# Fitting a helical minibinder to a glycolipid transfer protein domain

A site lined with aromatic and aliphatic side chains poses a problem of shape. Nonpolar groups offer few directional bonds, so a binder must cover them without crowding them, while accommodating the charged residues nearby. Here the site belongs to a glycolipid transfer protein domain-containing protein from Ditrysia, and the binder is a 74-residue minibinder with three helices. All structures and binding changes are computed, and none has been checked by measurement.

Target sequence: MLAEHANTNGKPTAAEGVLWLNRALLFFEIVFTQILSHLQANAPEVNMKKIFTVAYEGSVKKYHNWVTQQIFAFICKMSPSFPQVVKSFEMENDLSGFETKIESFQITLHLVRCKIDDFFRENNIIPEPKPDA

Starting binder: MKKIKKIIFIKFILKFIFRAAIPGPSDENIKFTIEMIDELLEEYPPDEGFEFIYEILSYAKNIYKEELERRKKQ

Modelled complex:
């Protein structure tokens, strides 16, 4: 498992695939965090398109080129509505249970991301390329 | 619309994220990542609360395996 966690001279070796996994998990963690925040605040609506956009901006957008970013924007136009998301979990008649379920998913997503971050730290792997920004 | 049943849109987003990234990692990076995913799946079985993360890790593993197969055809 400790293969060359290479230096950061533009080539994180064994860890690059894990870095992208971690970024994808962060996307979904942000999605669930945003849903929870809206439900807990009794927001009059839960706008999934905005939530997916916030999650994208907080996770992977900075690693995508402009063309890829435009493709994501197009995909977001086809975002499901919040009722459709709840229905996809088969909880359209149990919003309280849905909230509890999403909270548990957010917690376990965060737990696994922390395990991956621990792996990076224990192996001296820099989780992202270091621009001076 | 019933087309989004069983979080199909979430699976599509996951596939999009990885496919946009995939040309970067080497075959060794991908194989290592698959091994790490297997360890995570074993450590965190899909008990209460872990259903989603388990599913996402499983999908991520499959995406990486498909990419390795695609590279073998080149």
């Amino acid at each position: 498992m400790l293969a060359e966690h290479a230096n950061t001279n533009g080539k994180p070796t064994a860890a690059e695939g894990v870095l992208w996994l971690n970024r994808a998990l962060l996307f979904f963690e942000i999605v669930f965090t945003q849903i929870l925040s809206h439900l807990q605040a009794n927001a009059p609506e839960v706008n999934m398109k905005k939530i997916f956009t916030v999650a994208y901006e907080g996770s992977v957008k900075k690693y995508h080129n402009w063309v890829t970013q435009q493709i994501f924007a197009f995909i977001c136009k086809m975002s499901p509505s919040f009722p459709q998301v709840v229905k996809s979990f088969e909880m359209e008649n149990d919003l309280s249970g849905f909230e509890t379920k999403i909270e548990s998913f957010q917690i376990t997503l965060h737990l696994v991301r922390c395990k991956i971050d621990d792996f990076f730290r224990e192996n001296n792997i820099i989780p992202e390329p270091k621009p001076d920004a | 619309m019933k087309k989004i049943k069983k979080i199909i849109f979430i699976k599509f987003i996951l596939k999009f994220i990885f496919r946009a990234a995939i040309p970067g990692p080497s075959d060794e990076n991908i194989k290592f990542t698959i091994e790490m995913i297997d360890e995570l799946l074993e450590e965190y079985p899909p008990d209460e609360g872990f259903e989603f993360i388990y599913e996402i890790l499983s999908y991520a593993k499959n995406i990486y395996k498909e990419e390795l197969e695609r590279r073998k055809k080149q």

Each step mutates the baseline, the best design so far, and its mutations are carried forward only where stated. Mutated residues always belong to the binder, and their contact partners to the target.

## Helix 2 and its flanking loops

Step 1 combines E35K and Y44F. Glu35 has no stable partner, while Tyr44 rests on the target's Leu111 and Val112. Computed binding is essentially unchanged. Lys35 also finds no partner, and Phe44 lies against Val112 and Lys115, which suggests that the tyrosine hydroxyl is dispensable.

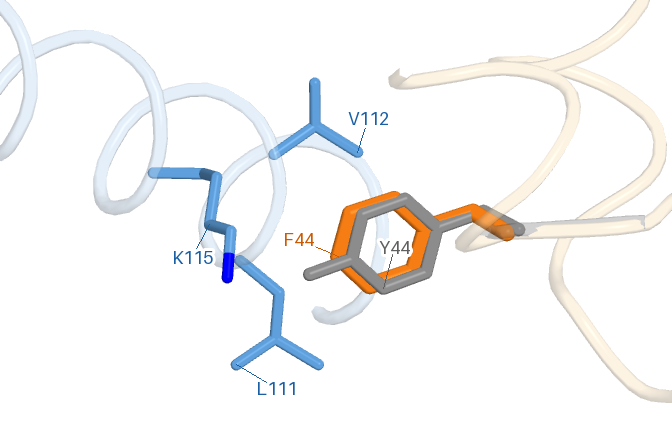
Y44F beside target Leu111, Val112 and Lys115, with the old side chain in gray, the new one in orange and target residues in blue. In every panel, a dashed line is a polar contact in that particular model; the discussion ignores those that don't recur across predictions.

Step 2 makes I7V, at a position without lasting contact, and L40F, where leucine meets the target's Val112 and Ile116. The predicted effect is neutral. Phe40 also reaches Lys115, but the binder's Glu43 loses its salt bridge to that lysine, so gain and loss may cancel.

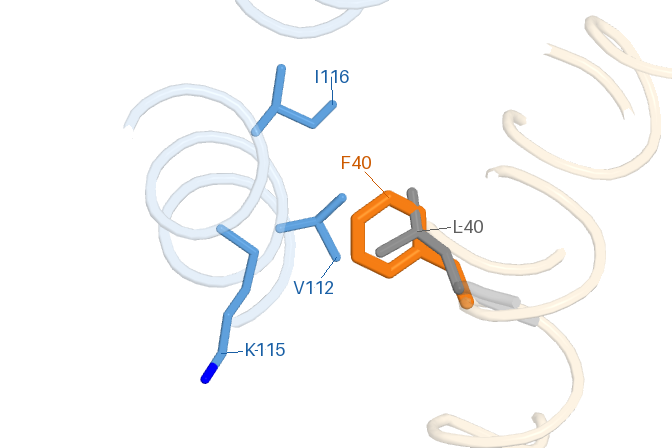
L40F with target Val112, Lys115 and Ile116.

Step 3 introduces F32V, E51R and A60M. The binder's Phe32 covers target Met1, Val18 and Phe119, Glu51 lies against Phe105, and Ala60 grazes Leu21. Computed binding goes down sharply. Met60 settles on Leu21, but Val32 only brushes Val18 and Arg51 disengages. Lost packing or crowding by the methionine could be responsible, and the step cannot separate them.

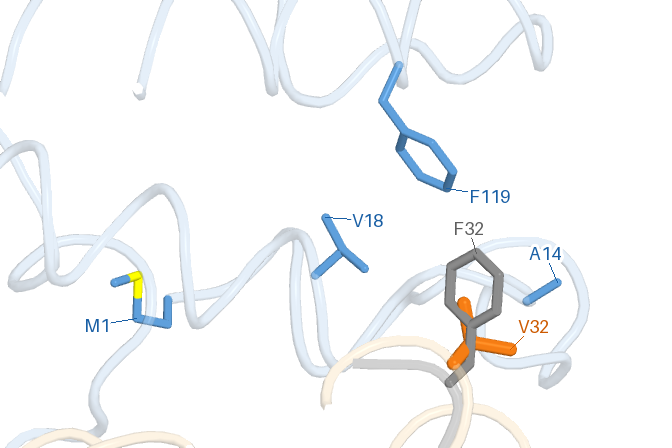
F32V with target Met1, Ala14, Val18 and Phe119.

Step 4 brings F18L, M36F and E48P. Phe18 spans the target's Trp20, Leu21 and Ala24, Met36 touches Val18 and Phe119, and Glu48 has no regular partner. The set is predicted to improve binding and becomes the baseline. Phe36 adds Ile116 to the methionine's contacts, Leu18 keeps only Trp20, and Pro48 remains unengaged. A rigid ring may fill the nonpolar patch better than methionine, although the leucine or a loop stiffened by proline could also contribute.

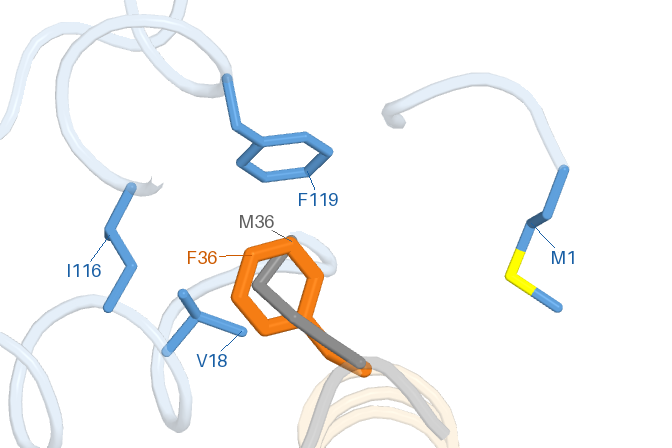
M36F among target Met1, Val18, Ile116 and Phe119.

## Helices 1 and 3 and the N-terminal loop

In step 5 the mutations are I17V, P25V and Y64A. Ile17 contacts target Ala24, Phe27 and Val60, Pro25 touches Glu16, and Tyr64 hydrogen-bonds to the Gly17 backbone. Computed binding holds level. Val17 gives up Phe27, Val25 keeps Glu16, and Ala64 loses contact, so the tyrosine's hydrogen bond appears to add little.

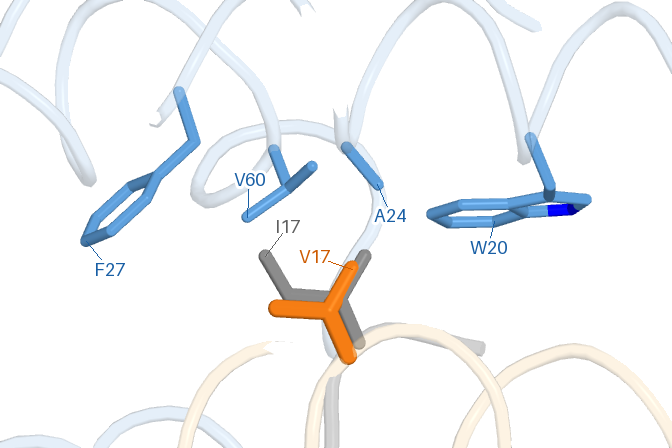
I17V near target Trp20, Ala24, Phe27 and Val60.

Step 6 applies K3R, K6E and Y64I. Lys3 forms a salt bridge with target Glu90, Lys6 lies along Ser88 and Phe89, and Tyr64 bonds to Gly17. No clear change in binding is predicted. Arg3 merely skims Ser88 and Ile64 has no partner, while Glu6 hydrogen-bonds to Ser88 and touches Pro80 and Gln84. These polar contacts seem exchangeable, perhaps because water competes for them.

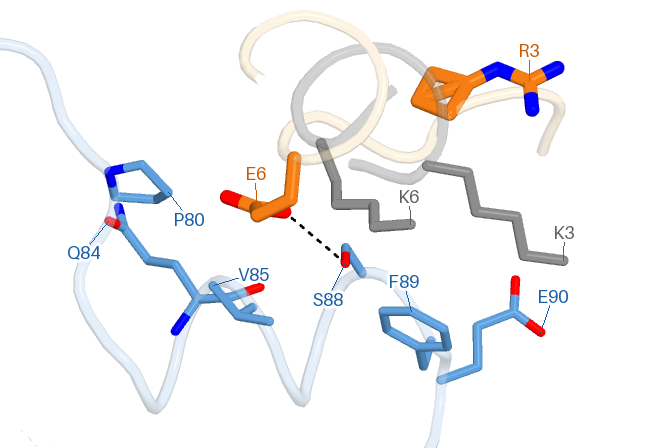
K6E and K3R with target Pro80, Gln84, Val85, Ser88, Phe89 and Glu90.

Step 7 pairs F16A with G49N. Phe16 sits among the target's His64, Thr68, Ile71, Phe72 and Ile75, and the Gly49 backbone hydrogen-bonds to Thr108. The predicted effect is negative. Ala16 reaches only Phe72, and Asn49 loses the hydrogen bond, making glancing contact with Ser104 and Thr108. Removing the ring probably leaves nonpolar surface uncovered, but the loop may also need glycine's flexibility.

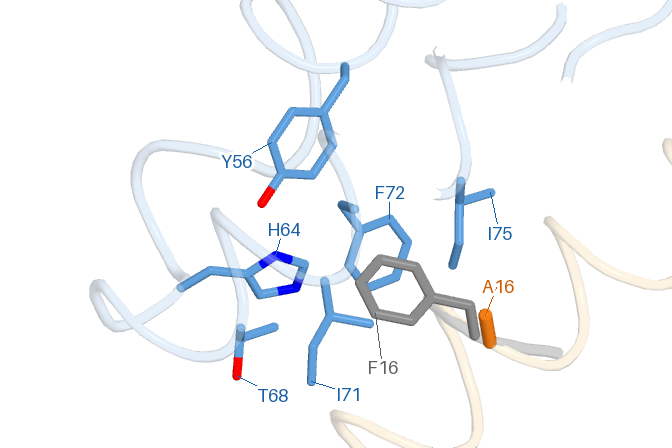
F16A with target Tyr56, His64, Thr68, Ile71, Phe72 and Ile75.

Step 8 consists of K3Q and F9T. Lys3 pairs with target Glu90, and Phe9 contacts target Phe52, Ile75, Met78, Ser79 and Pro80. Computed binding stays about the same. Gln3 has no partner and Thr9 retains just Phe52 and Pro80. The contacts do not explain why this loss is tolerated.

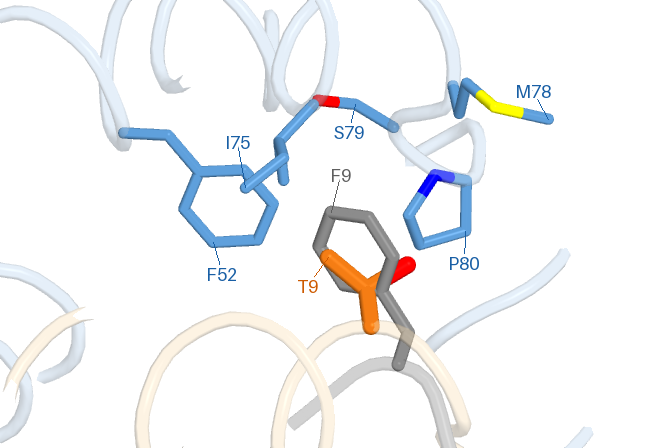
F9T beside target Phe52, Ile75, Met78, Ser79 and Pro80.

Step 9 joins K3R, F12Y and I56F. Lys3 again starts paired with target Glu90, Phe12 rests on Ile75, and Ile56 scarcely reaches Leu25. The predicted effect is negligible. Arg3 loses the salt bridge, Tyr12 keeps Ile75, and Phe56 engages Leu25, Phe28 and Phe105. The binder's Phe9 meanwhile shifts from target Ile75, Met78 and Ser79 toward Val85, so rearrangement may offset the added packing.

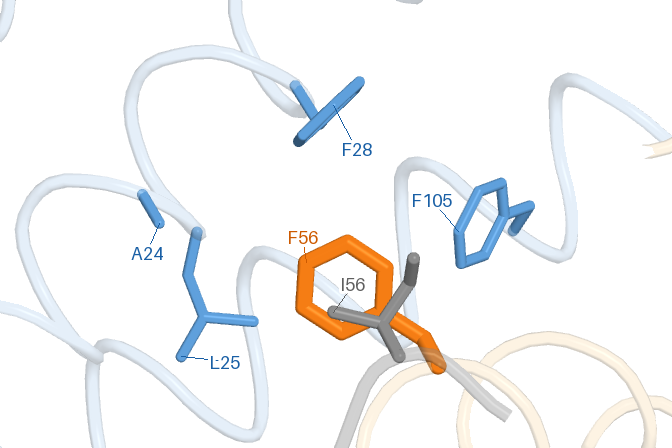
I56F with target Ala24, Leu25, Phe28 and Phe105.

Step 10 makes I7H, I10V and F52M. Ile7 lacks a stable partner, Ile10 touches target Phe28, and the binder's Phe52 meets target Phe28, Phe32, Phe105 and Leu109. Computed binding goes up, and all three mutations enter the baseline. His7 lies against Phe89, with its backbone hydrogen-bonded to that of Ser88. Val10 adds target Phe32, and Met52 contacts Phe89 and Phe105. The binder's Ile4 also settles on target Lys87 and Ser88, suggesting that the set seats the N-terminal loop more closely.

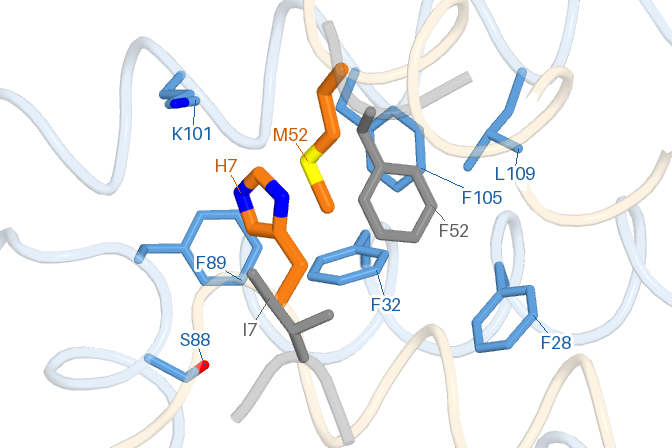
F52M and I7H with target Phe28, Phe32, Ser88, Phe89, Lys101, Phe105 and Leu109.

## Around the target's Glu16 and Phe105

Step 11 introduces K15S, G24S and F32D. Lys15 is unengaged, Gly24 grazes target Glu16, and the binder's Phe32 covers Ala14, Val18 and Phe119. Predicted binding hardly moves. Ser15 remains free, Ser24 hydrogen-bonds to Glu16, and Asp32 only brushes Ala14. Either the new bond compensates or the ring is dispensable in this baseline, which cautions against blaming step 3 on F32V alone.

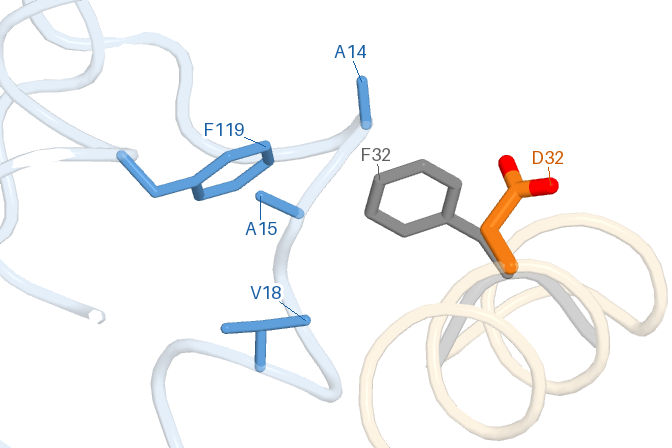
F32D near target Ala14, Ala15, Val18 and Phe119.

Step 12 couples A20E with E35K. Ala20 lightly touches the target's His64 and Thr68, and Glu35 has no lasting contact. The predicted effect is neutral. Glu20 hydrogen-bonds to Thr68, while Lys35 stays unpaired. The new bond may only repay the cost of taking water from a carboxylate.

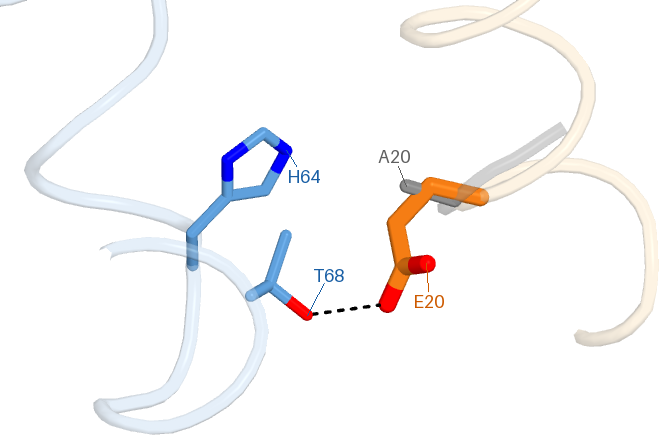
A20E beside target His64 and Thr68.

Step 13 comprises N29E, T33V and I53V. Asn29 and Thr33 hydrogen-bond to the target backbone at Thr13 and Val18, respectively, and Ile53 contacts Phe105, Thr108, Leu109 and Val112. Together the mutations are predicted to impair binding. The hydrogen bonds vanish, although Val33 gains Leu21. Glu29 approaches the like-charged Glu16, and Val53 loses Thr108 and Val112. Repulsion, lost bonds and thinner packing are all plausible causes.

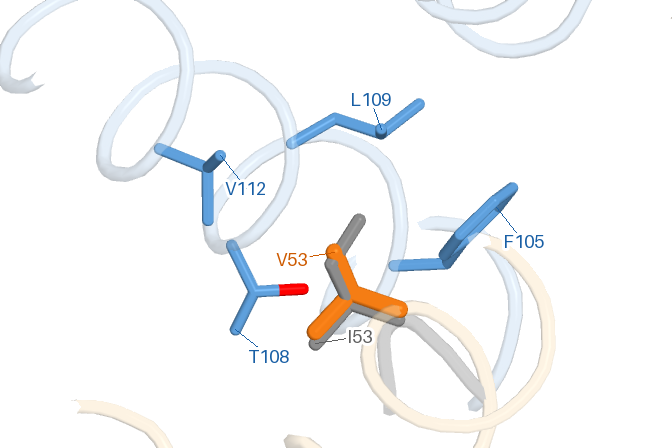
I53V with target Phe105, Thr108, Leu109 and Val112.

In step 14, P25M and I56L replace a proline that touches target Glu16 and an isoleucine that now rests on Phe105. The predicted effect is positive, and both join the baseline. Met25 adds Gly17, Leu56 adds Phe28, and the binder's Leu57 meets Leu21. Leucine's branching may suit the space between the target's rings. Reaching them is apparently not enough, since Phe56 does so in step 9, and Met25 may share the credit.

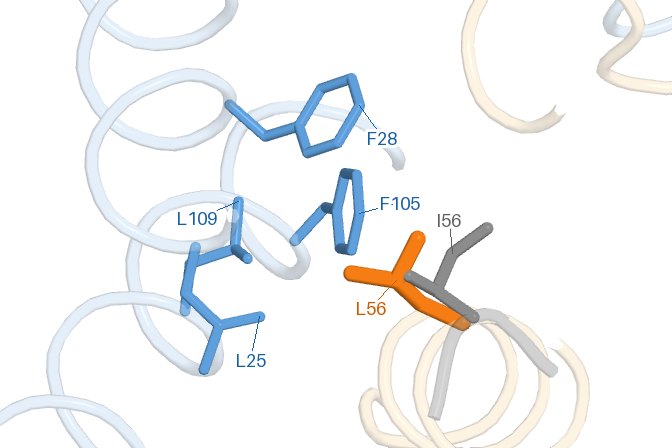
I56L among target Leu25, Phe28, Phe105 and Leu109.

## Target Trp20 and the surface from Leu111 to Lys115

Step 15 applies L18M, G24S and Y44V. Leu18 lies on target Trp20, Gly24 skims Glu16, and Tyr44 covers Leu111 and Val112. Computed binding goes down. None of the new residues holds a stable contact. Earlier steps tolerate both G24S and loss of the Leu18 contact, so removal of the ring at position 44 is the likeliest cause.

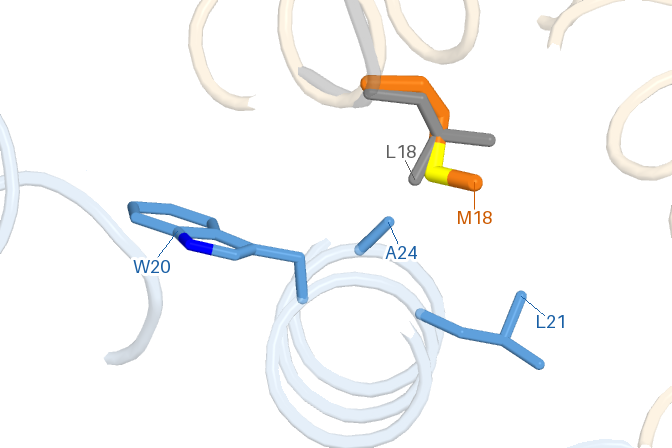
L18M with target Trp20, Leu21 and Ala24.

Step 16 combines K6S, A21Q and E43Y. Lys6 touches target Glu90, Ala21 rests on Trp20, and Glu43 forms a salt bridge with Lys115. The combination is predicted to impair binding. Ser6 hydrogen-bonds to the Ser88 backbone and Gln21 to Glu16 and Trp20, while Tyr43 meets Lys115 without a complementary charge. Because step 2 tolerates losing that bridge, a poor fit of glutamine in alanine's place is at least as plausible an explanation.

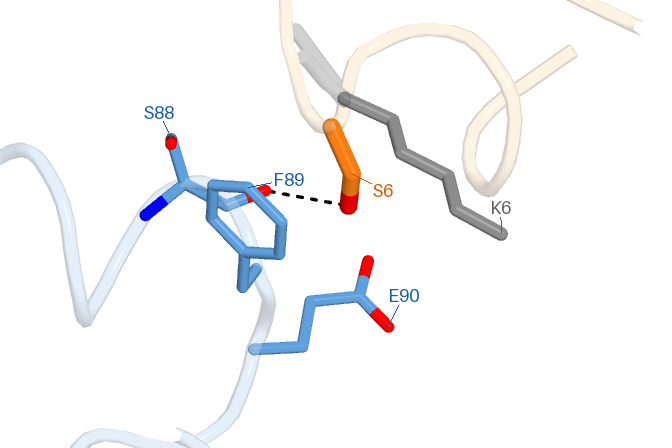
K6S near target Ser88, Phe89 and Glu90.

Step 17 brings A21K, L40W and Y44F. Ala21 contacts target Trp20, Leu40 contacts Val112, and Tyr44 spans Leu111 and Val112. The predicted effect is strongly negative. Lys21 keeps Trp20 and bonds to the Tyr63 backbone, Trp40 adds Lys115 and Ile116, and both Phe44 and the binder's Phe50 lose Leu111. Since step 1 tolerates Y44F, bulk at position 21 or 40 may be displacing neighboring side chains.

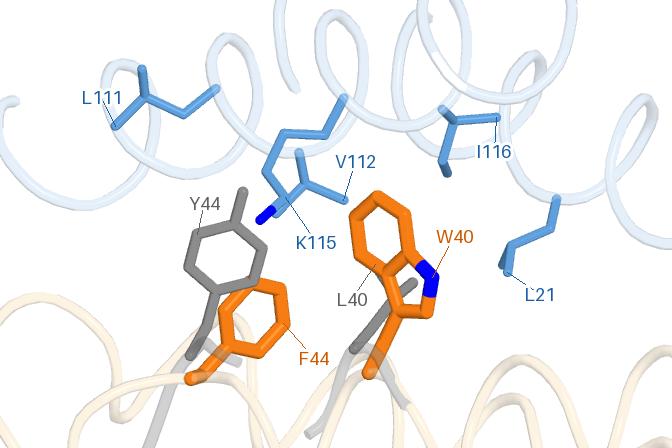
L40W and Y44F with target Leu21, Leu111, Val112, Lys115 and Ile116.

Step 18 makes A21G and Y44H, replacing the alanine on target Trp20 and the tyrosine on Leu111 and Val112. Computed binding goes down. Gly21 hardly reaches Trp20, His44 disengages, and the binder's Phe50 and Ile53 lose Leu111 and Val112, respectively. Histidine may be too polar for this patch, and glycine may weaken both the packing and the helix.

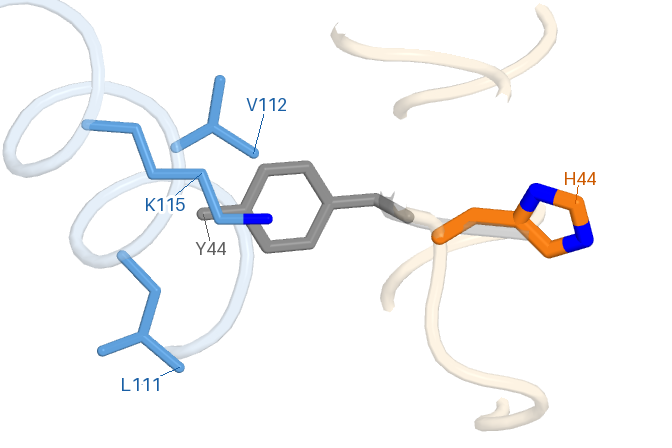
Y44H beside target Leu111, Val112 and Lys115.

## The interface as a whole

The best design is the baseline from step 14, carrying I7H, I10V, F18L, P25M, M36F, E48P, F52M and I56L. Its computed binding is far better than that of the start, and its interface is predicted with confidence.

Final binder: MKKIKKHIFVKFILKFILRAAIPGMSDENIKFTIEFIDELLEEYPPDPGFEMIYELLSYAKNIYKEELERRKKQ

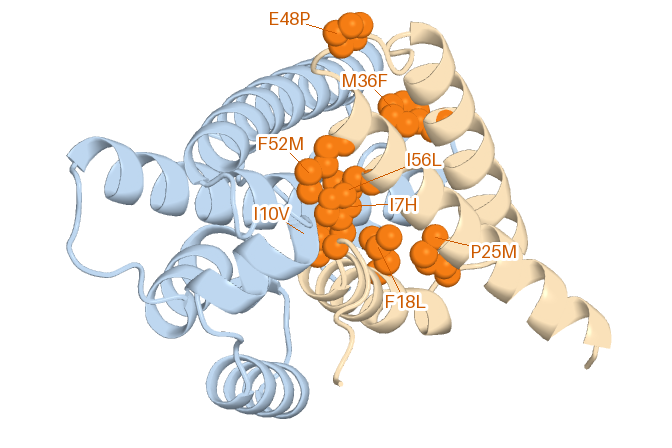
The final complex, with the target in pale blue, the binder in pale orange and side chains that differ from the start as orange spheres.

The predictions favor nonpolar side chains matched in size to each patch, although no mutation is tested alone. Aromatic rings appear to suit binder position 16, against target Ile71, Phe72 and Ile75, and position 36, against Val18, Ile116 and Phe119. Tyrosine or phenylalanine suits position 44, on Leu111 and Val112. Around target Phe105, the favored binder residues are Met52, Ile53 and Leu56. The favored sets also place His7 against target Ser88 and Phe89, Val10 on Phe28 and Phe32, and Met25 beside Glu16 and Gly17, while keeping the small Ala21 on Trp20.

The predictions disfavor combinations that shorten binder Phe16 or Ile53, put valine or histidine at 44, replace Ala21, introduce tryptophan at 40, or bring a carboxylate near target Glu16. Added side-chain hydrogen bonds bring no evident predicted gain, so the modelled preference is for close nonpolar packing that leaves neighboring contacts in place.